# Shaping a minibinder against the phosphocarrier protein HPr

A histidine is the landmark of this site on the phosphocarrier protein HPr, here from an unclassified member of the Acidobacteriota. In the HPr family, this conserved residue carries a phosphoryl group from one protein to the next.

Target sequence: MIMREREVVIGHRLGLHARAAAKLVELSSKFQASIVLFRADPTNPVEADARSILSILLLSAGYGSKVGVRASGVDEEQAVESICEYLAG

Starting minibinder, 69 residues: SAETRRRFARIFTPAQDRLLEEIVERYMDTPGFNELLDAFPDQLERVRTSGEGSGALADLKAAAERAAQ

Computed backbone of the complex, before any changes:
């Protein structure tokens, strides 16, 4: 398998706001894998590099929205698990 | 993420992304800052035809500084 992917529902009451986005960048930087977040909204399909706070904020992921997490690299499984756990609040 | 980066590449550089990170880290505990950030994507939409993002970052920083006073 050359990548790992999972969907999660955002559990942070304020969504991916300033503090949550900053923590997500910090967490994402601990992994070797490339990590991408994406909206599963077919009318506005947006992807965000999990190491870019600009990209995360532009994702505009609110509380209760469904977000996909895709990781590719030596630690892709650990990355997806950890990022999804964080996003679920 | 290529589509998101392509959509805003005309507005922001990697150096500007790092600057936004620094603004967030400095002001994330400031009352009202989250509301300023919630409006930030809409600001970028209003300037999308110009291809300039530096003004939006300067406006965000100035608003954050005022909120911190």

The histidine is the target's His17, on a loop just before the helix bearing Ala18 and Arg19. Nearby, Ser52 leads into a hydrophobic helical stretch with Ile53, Leu54, Leu57 and Leu58. The starting binder covers this surface mainly with its second and third helices. All structures and outcomes here are model predictions, so experiments might show different effects on binding.

## 1. Arginine 7 to asparagine and aspartate 29 to tyrosine

Changing the binder's arginine 7 to asparagine and aspartate 29 to tyrosine is expected to hurt. Arg7, in the first helix, has no lasting contact with the target, whereas the loop residue Asp29 forms a salt bridge with the target's Arg19. The variant cannot be placed reliably on HPr. Losing the charge pair is the likelier cause, although the two changes are not tested separately. The starting design stays.

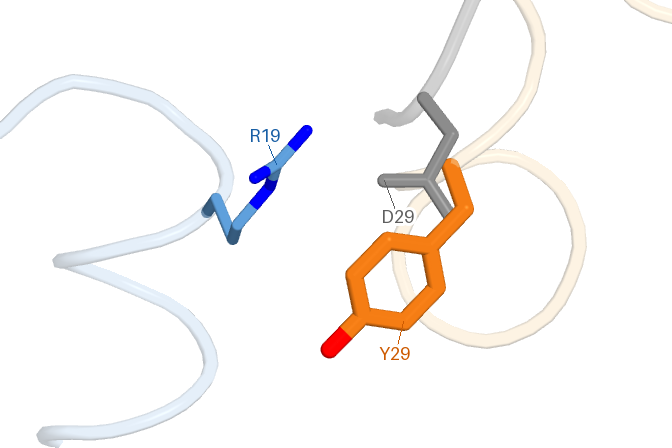
Aspartate 29 to tyrosine beside the target's Arg19, with the old side chain in gray, the new one in orange and the target in blue. Throughout, dashed lines are the polar contacts of just the one model drawn; the text goes by what most predictions agree on, which may be fewer bonds.

## 2. Glutamate 21 to leucine

Glutamate 21 to leucine is expected to help greatly, and this variant becomes the best design so far. From the second helix, Glu21 only grazes the target's Val25 and Ile53, while leucine settles against both and against Ala22. This patch offers a carboxylate no partner, so covering it with a hydrocarbon side chain probably explains the gain. The binder also shifts, bringing its Phe40 onto the target's Leu54 and drawing its Val24 away from Ile53.

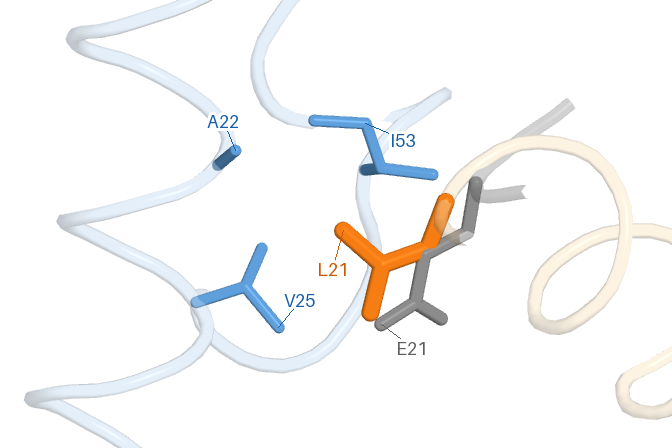
Glutamate 21 to leucine, with the target's Ala22, Val25 and Ile53.

## 3. Arginine 5 to alanine and phenylalanine 8 to isoleucine

Together, arginine 5 to alanine and phenylalanine 8 to isoleucine are expected to help, and both are carried forward. In the first helix, position 5 skims the target's Leu58 with either side chain. Phe8 hardly reaches the target's Leu54, but Ile8 rests firmly on Leu58. The binder's Leu44 also replaces its Phe40 against Leu54. A better hydrophobic fit at position 8 is plausible, though removing the arginine may contribute too.

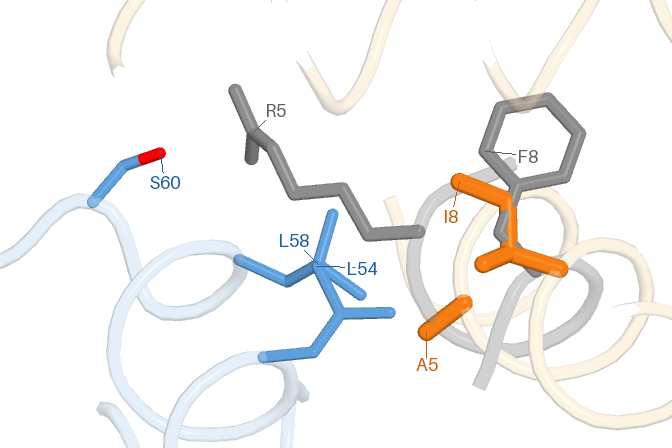
Phenylalanine 8 to isoleucine and arginine 5 to alanine, with the target's Leu54, Leu58 and Ser60.

## 4. Proline 41 to methionine

Changing proline 41 to methionine is expected to help, giving a new best design so far. Pro41, in the third helix, meets only the target's Leu58, while methionine extends across Leu54, Leu57 and Leu58. The longer side chain probably fills this surface better, and removing a proline may also steady the helix.

Elsewhere, the binder's Ile8 gains the target's Leu54 and its Val24 returns to Ile53. In exchange, its Leu44 leaves Leu54, its Met28 leaves Ala18, and its Asn34 loses a hydrogen bond to the Ala18 backbone.

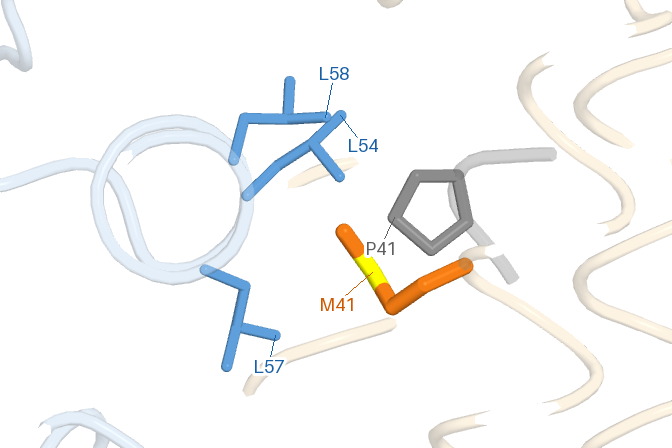
Proline 41 to methionine, with the target's Leu54, Leu57 and Leu58.

## 5. Methionine 28 to glutamine

Little difference is expected from changing methionine 28 to glutamine, so methionine stays. Either loop residue lies against the target's Arg19, which suggests that a polar side chain of similar length serves equally well here. The binder's Met41 slips off the target's Leu54 without an evident cost.

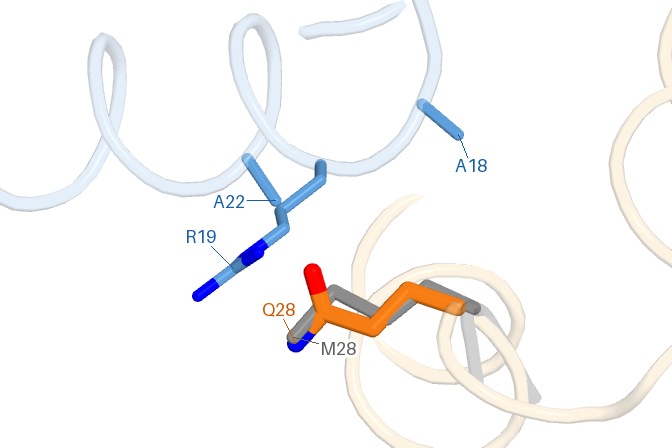
Methionine 28 to glutamine, with the target's Ala18, Arg19 and Ala22.

## 6. Alanine 2 to glutamine

Alanine 2 to glutamine is expected to be neutral and is not kept. At the start of the first helix, Ala2 brushes the target loop of Asn44, Pro45 and Val46. Glutamine adds a hydrogen bond to the Pro45 backbone, but at the rim of the interface that bond may do little more than replace one with water.

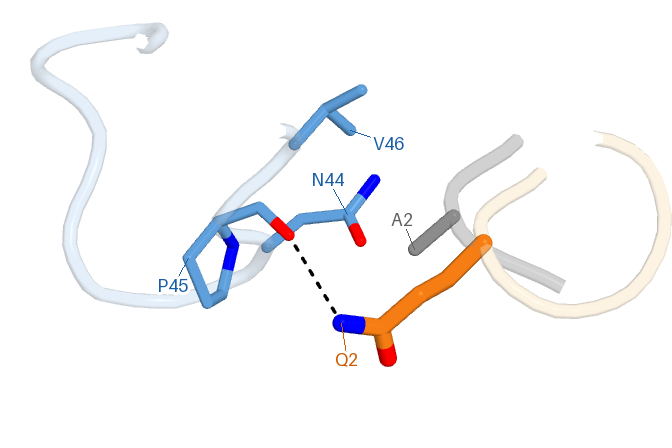
Alanine 2 to glutamine, with the target's Asn44, Pro45 and Val46.

## 7. Leucine 37 to isoleucine

Changing leucine 37 to isoleucine is expected neither to help nor to hurt, and leucine remains. From the third helix, Leu37 touches the target's His17, Ala18 and Leu57, whereas isoleucine keeps only His17. The contacts do not explain why this loss is tolerated, though the hydrophobic bulk is unchanged.

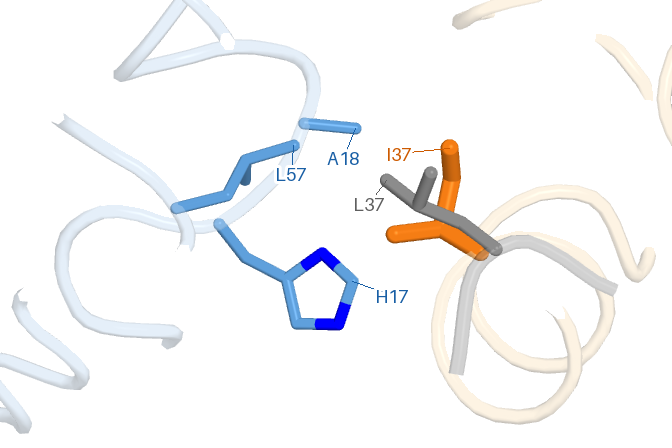
Leucine 37 to isoleucine, with the target's His17, Ala18 and Leu57.

## 8. Aspartate 38 to glutamate

With aspartate 38 to glutamate, predicted binding stays about level, and the change is dropped. Asp38, in the third helix, has only a glancing contact with the target's His17, and glutamate finds no steady partner. The binder's Asn34 also lets go of His17, so these peripheral contacts with the histidine seem to count for little.

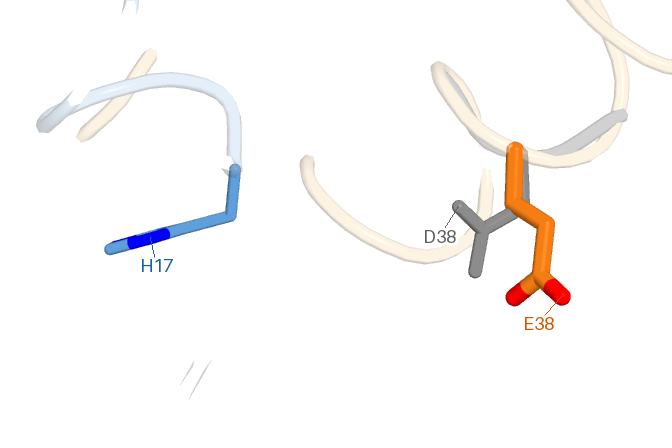
Aspartate 38 to glutamate, with the target's His17.

## 9. Phenylalanine 12 to methionine

Phenylalanine 12 to methionine is expected to leave binding much as it is, so Phe12 stays. Both side chains reach from a binder loop onto the target's Leu54. The contact apparently does not require an aromatic ring, since a flexible hydrophobic chain does as well.

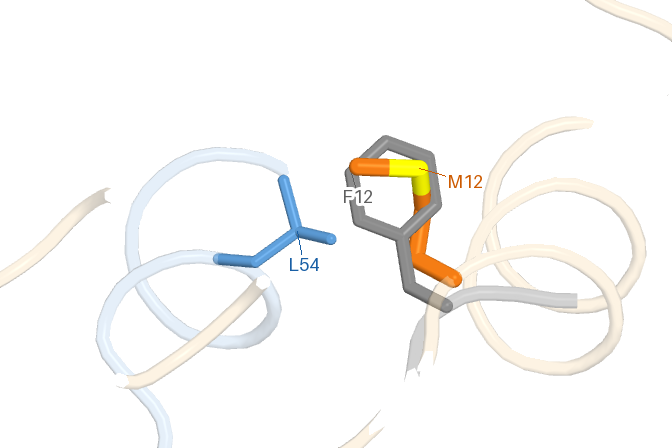
Phenylalanine 12 to methionine, with the target's Leu54.

## 10. Isoleucine 8 to glutamate and aspartate 17 to isoleucine

Combining isoleucine 8 to glutamate with aspartate 17 to isoleucine is expected to hurt severely, and neither is kept. In the best design so far, Ile8 lies on the target's Leu54 and Leu58. Asp17, in the second helix, hydrogen-bonds to the target's Ser52 and to the backbone of Ile53 and Leu54, where the start of a helix suits a carboxylate.

The variant has no dependable bound arrangement. It puts a charge where leucines were being covered and removes the hydrogen-bonding group, and either could account for the result.

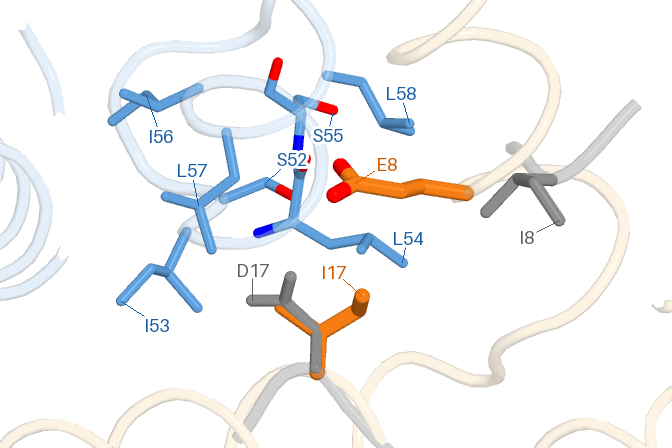
Isoleucine 8 to glutamate and aspartate 17 to isoleucine, laid onto the earlier design's pose, with the target's Ser52 through Leu58.

## 11. Leucine 37 to alanine and methionine 41 to glutamine

Leucine 37 to alanine with methionine 41 to glutamine is expected to hurt a great deal, so the best design so far stands. Where Leu37 spans the target's His17, Ala18 and Leu57, alanine scarcely reaches Ala18. Gln41 stays against Leu57 and hydrogen-bonds to its backbone, but gives up Leu54 and Leu58.

The binder shifts, taking its Ile8 off those same leucines and its Phe33 off Ala18. New contacts from its Phe12, Val24 and Phe40, to the target's Leu58, Ala22 and Leu54 respectively, do not compensate. The third helix has probably lost too much hydrophobic bulk, though each change's share is unknown.

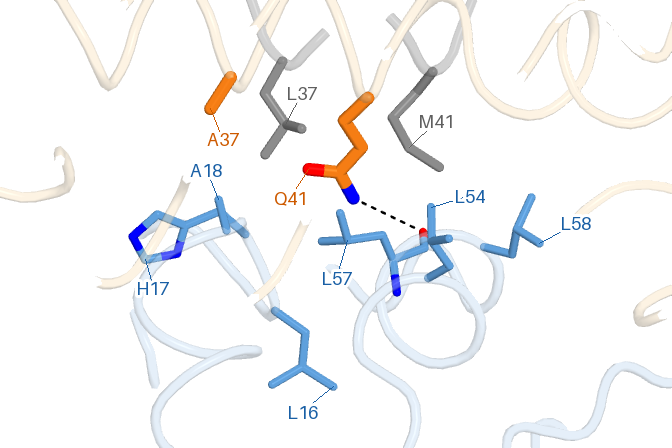
Leucine 37 to alanine and methionine 41 to glutamine, with target residues including His17, Ala18, Leu54, Leu57 and Leu58.

## 12. Leucine 19 to alanine and asparagine 34 to aspartate

No appreciable effect is expected from leucine 19 to alanine together with asparagine 34 to aspartate, and both are set aside. Position 19, in the second helix, has no persistent target contact in either form. Position 34, in the third, leans on the target's His17 as an amide or an acid, with no sign that the added charge is rewarded.

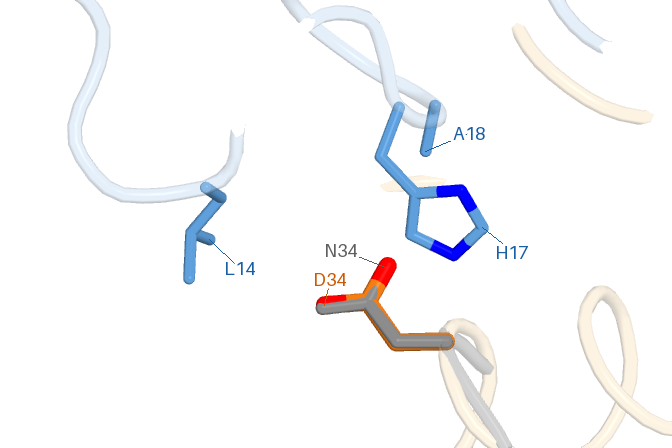
Asparagine 34 to aspartate, with the target's Leu14, His17 and Ala18.

## 13. Arginine 6 to lysine

Arginine 6 to lysine is expected to make no real difference, and arginine is retained. Neither side chain engages the target consistently from this spot in the first helix, and the positive charge is preserved.

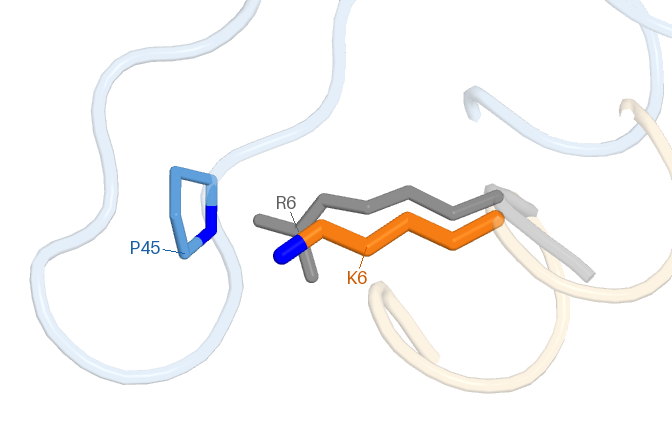
Arginine 6 to lysine, with the target's Pro45.

## 14. Leucine 21 to phenylalanine and methionine 41 to leucine

Changing leucine 21 to phenylalanine and methionine 41 to leucine is expected to be roughly neutral, so neither is adopted. Phe21 keeps the target's Ala22, Val25 and Ile53 and also reaches Glu26, while Leu41 holds Leu57 but loses Leu54 and Leu58. The binder's Glu25 comes close to the target's like-charged Glu26. Gains and losses may cancel, or both positions may simply accept another sizeable hydrophobic residue.

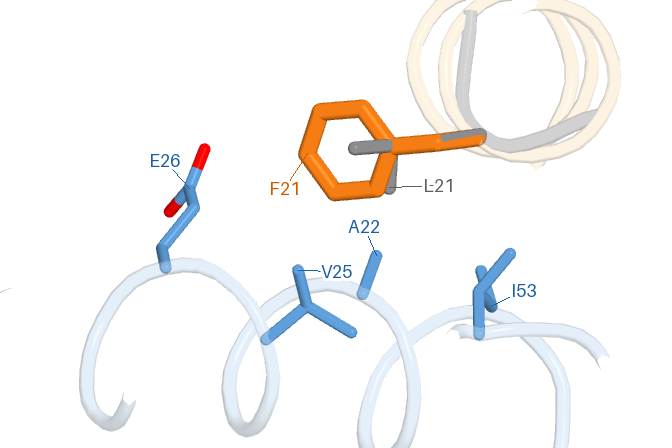
Leucine 21 to phenylalanine, with the target's Ala22, Val25, Glu26 and Ile53.

## 15. Alanine 5 to valine

Predicted binding is about the same after changing alanine 5 to valine, and alanine stays. In the best design so far, Ala5 already sits against the target's Leu58. Valine extends the contact to Val46, but this extra surface at the edge of the site is perhaps too small to matter.

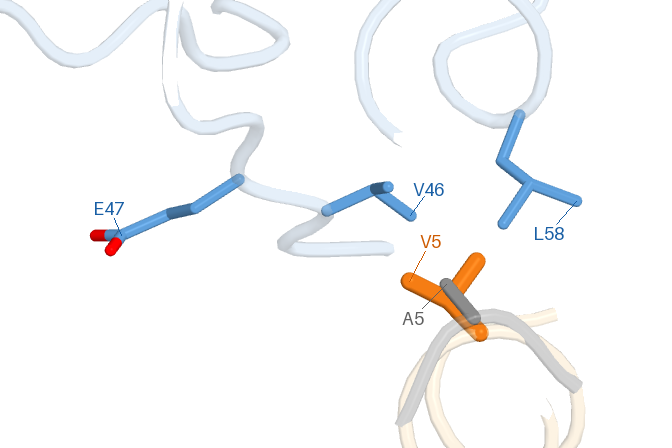
Alanine 5 to valine, with the target's Val46, Glu47 and Leu58.

## 16. Phenylalanine 33 to tyrosine

Phenylalanine 33 to tyrosine is expected to hurt badly and is not carried forward. Phe33, in the third helix, presses against the target's Ala18, and with tyrosine no convincing complex emerges. The only addition is a hydroxyl, which suggests that the ring's surroundings lack either the room or a hydrogen-bond partner for it.

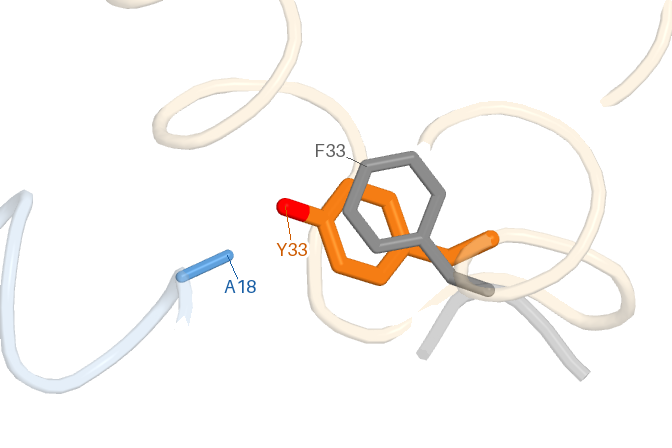
Phenylalanine 33 to tyrosine, with the target's Ala18.

## What this target wants from a binder

The best design overall is variant 4, which combines arginine 5 to alanine, phenylalanine 8 to isoleucine, glutamate 21 to leucine and proline 41 to methionine. It is predicted to bind far better than the start, with a confidently modelled interface.

Final sequence: SAETARRIARIFTPAQDRLLLEIVERYMDTPGFNELLDAFMDQLERVRTSGEGSGALADLKAAAERAAQ

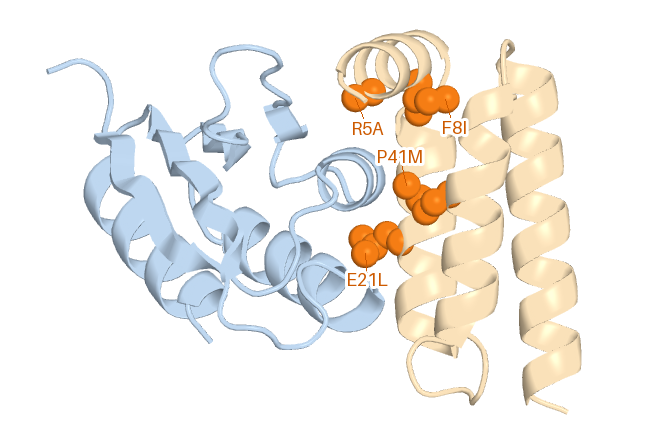
The whole final complex, with the target in pale blue, the binder in pale orange and the side chains that differ from the start as orange spheres.

The predictions favor broad hydrophobic coverage. The clearest preference is for a sizeable nonpolar side chain at binder position 21, over the target's Ala22, Val25 and Ile53. The target's Leu54, Leu57 and Leu58 call for similar partners at binder positions 8, 12, 37 and 41, with some latitude in shape. The binder's Leu20 and Val24 complete this surface, though neither is varied. At position 33, against the target's Ala18, phenylalanine is strongly preferred to tyrosine.

The predictions also favor keeping the binder's Asp17 at the target's Ser52 and adjoining backbone, and its Asp29 opposite Arg19, although each is only changed as part of a pair. They argue against removing these polar anchors, putting charge on the hydrophobic patches, or making positions 37 and 41 small and polar, respectively, in the same design. Extra contacts around the rim bring little expected benefit.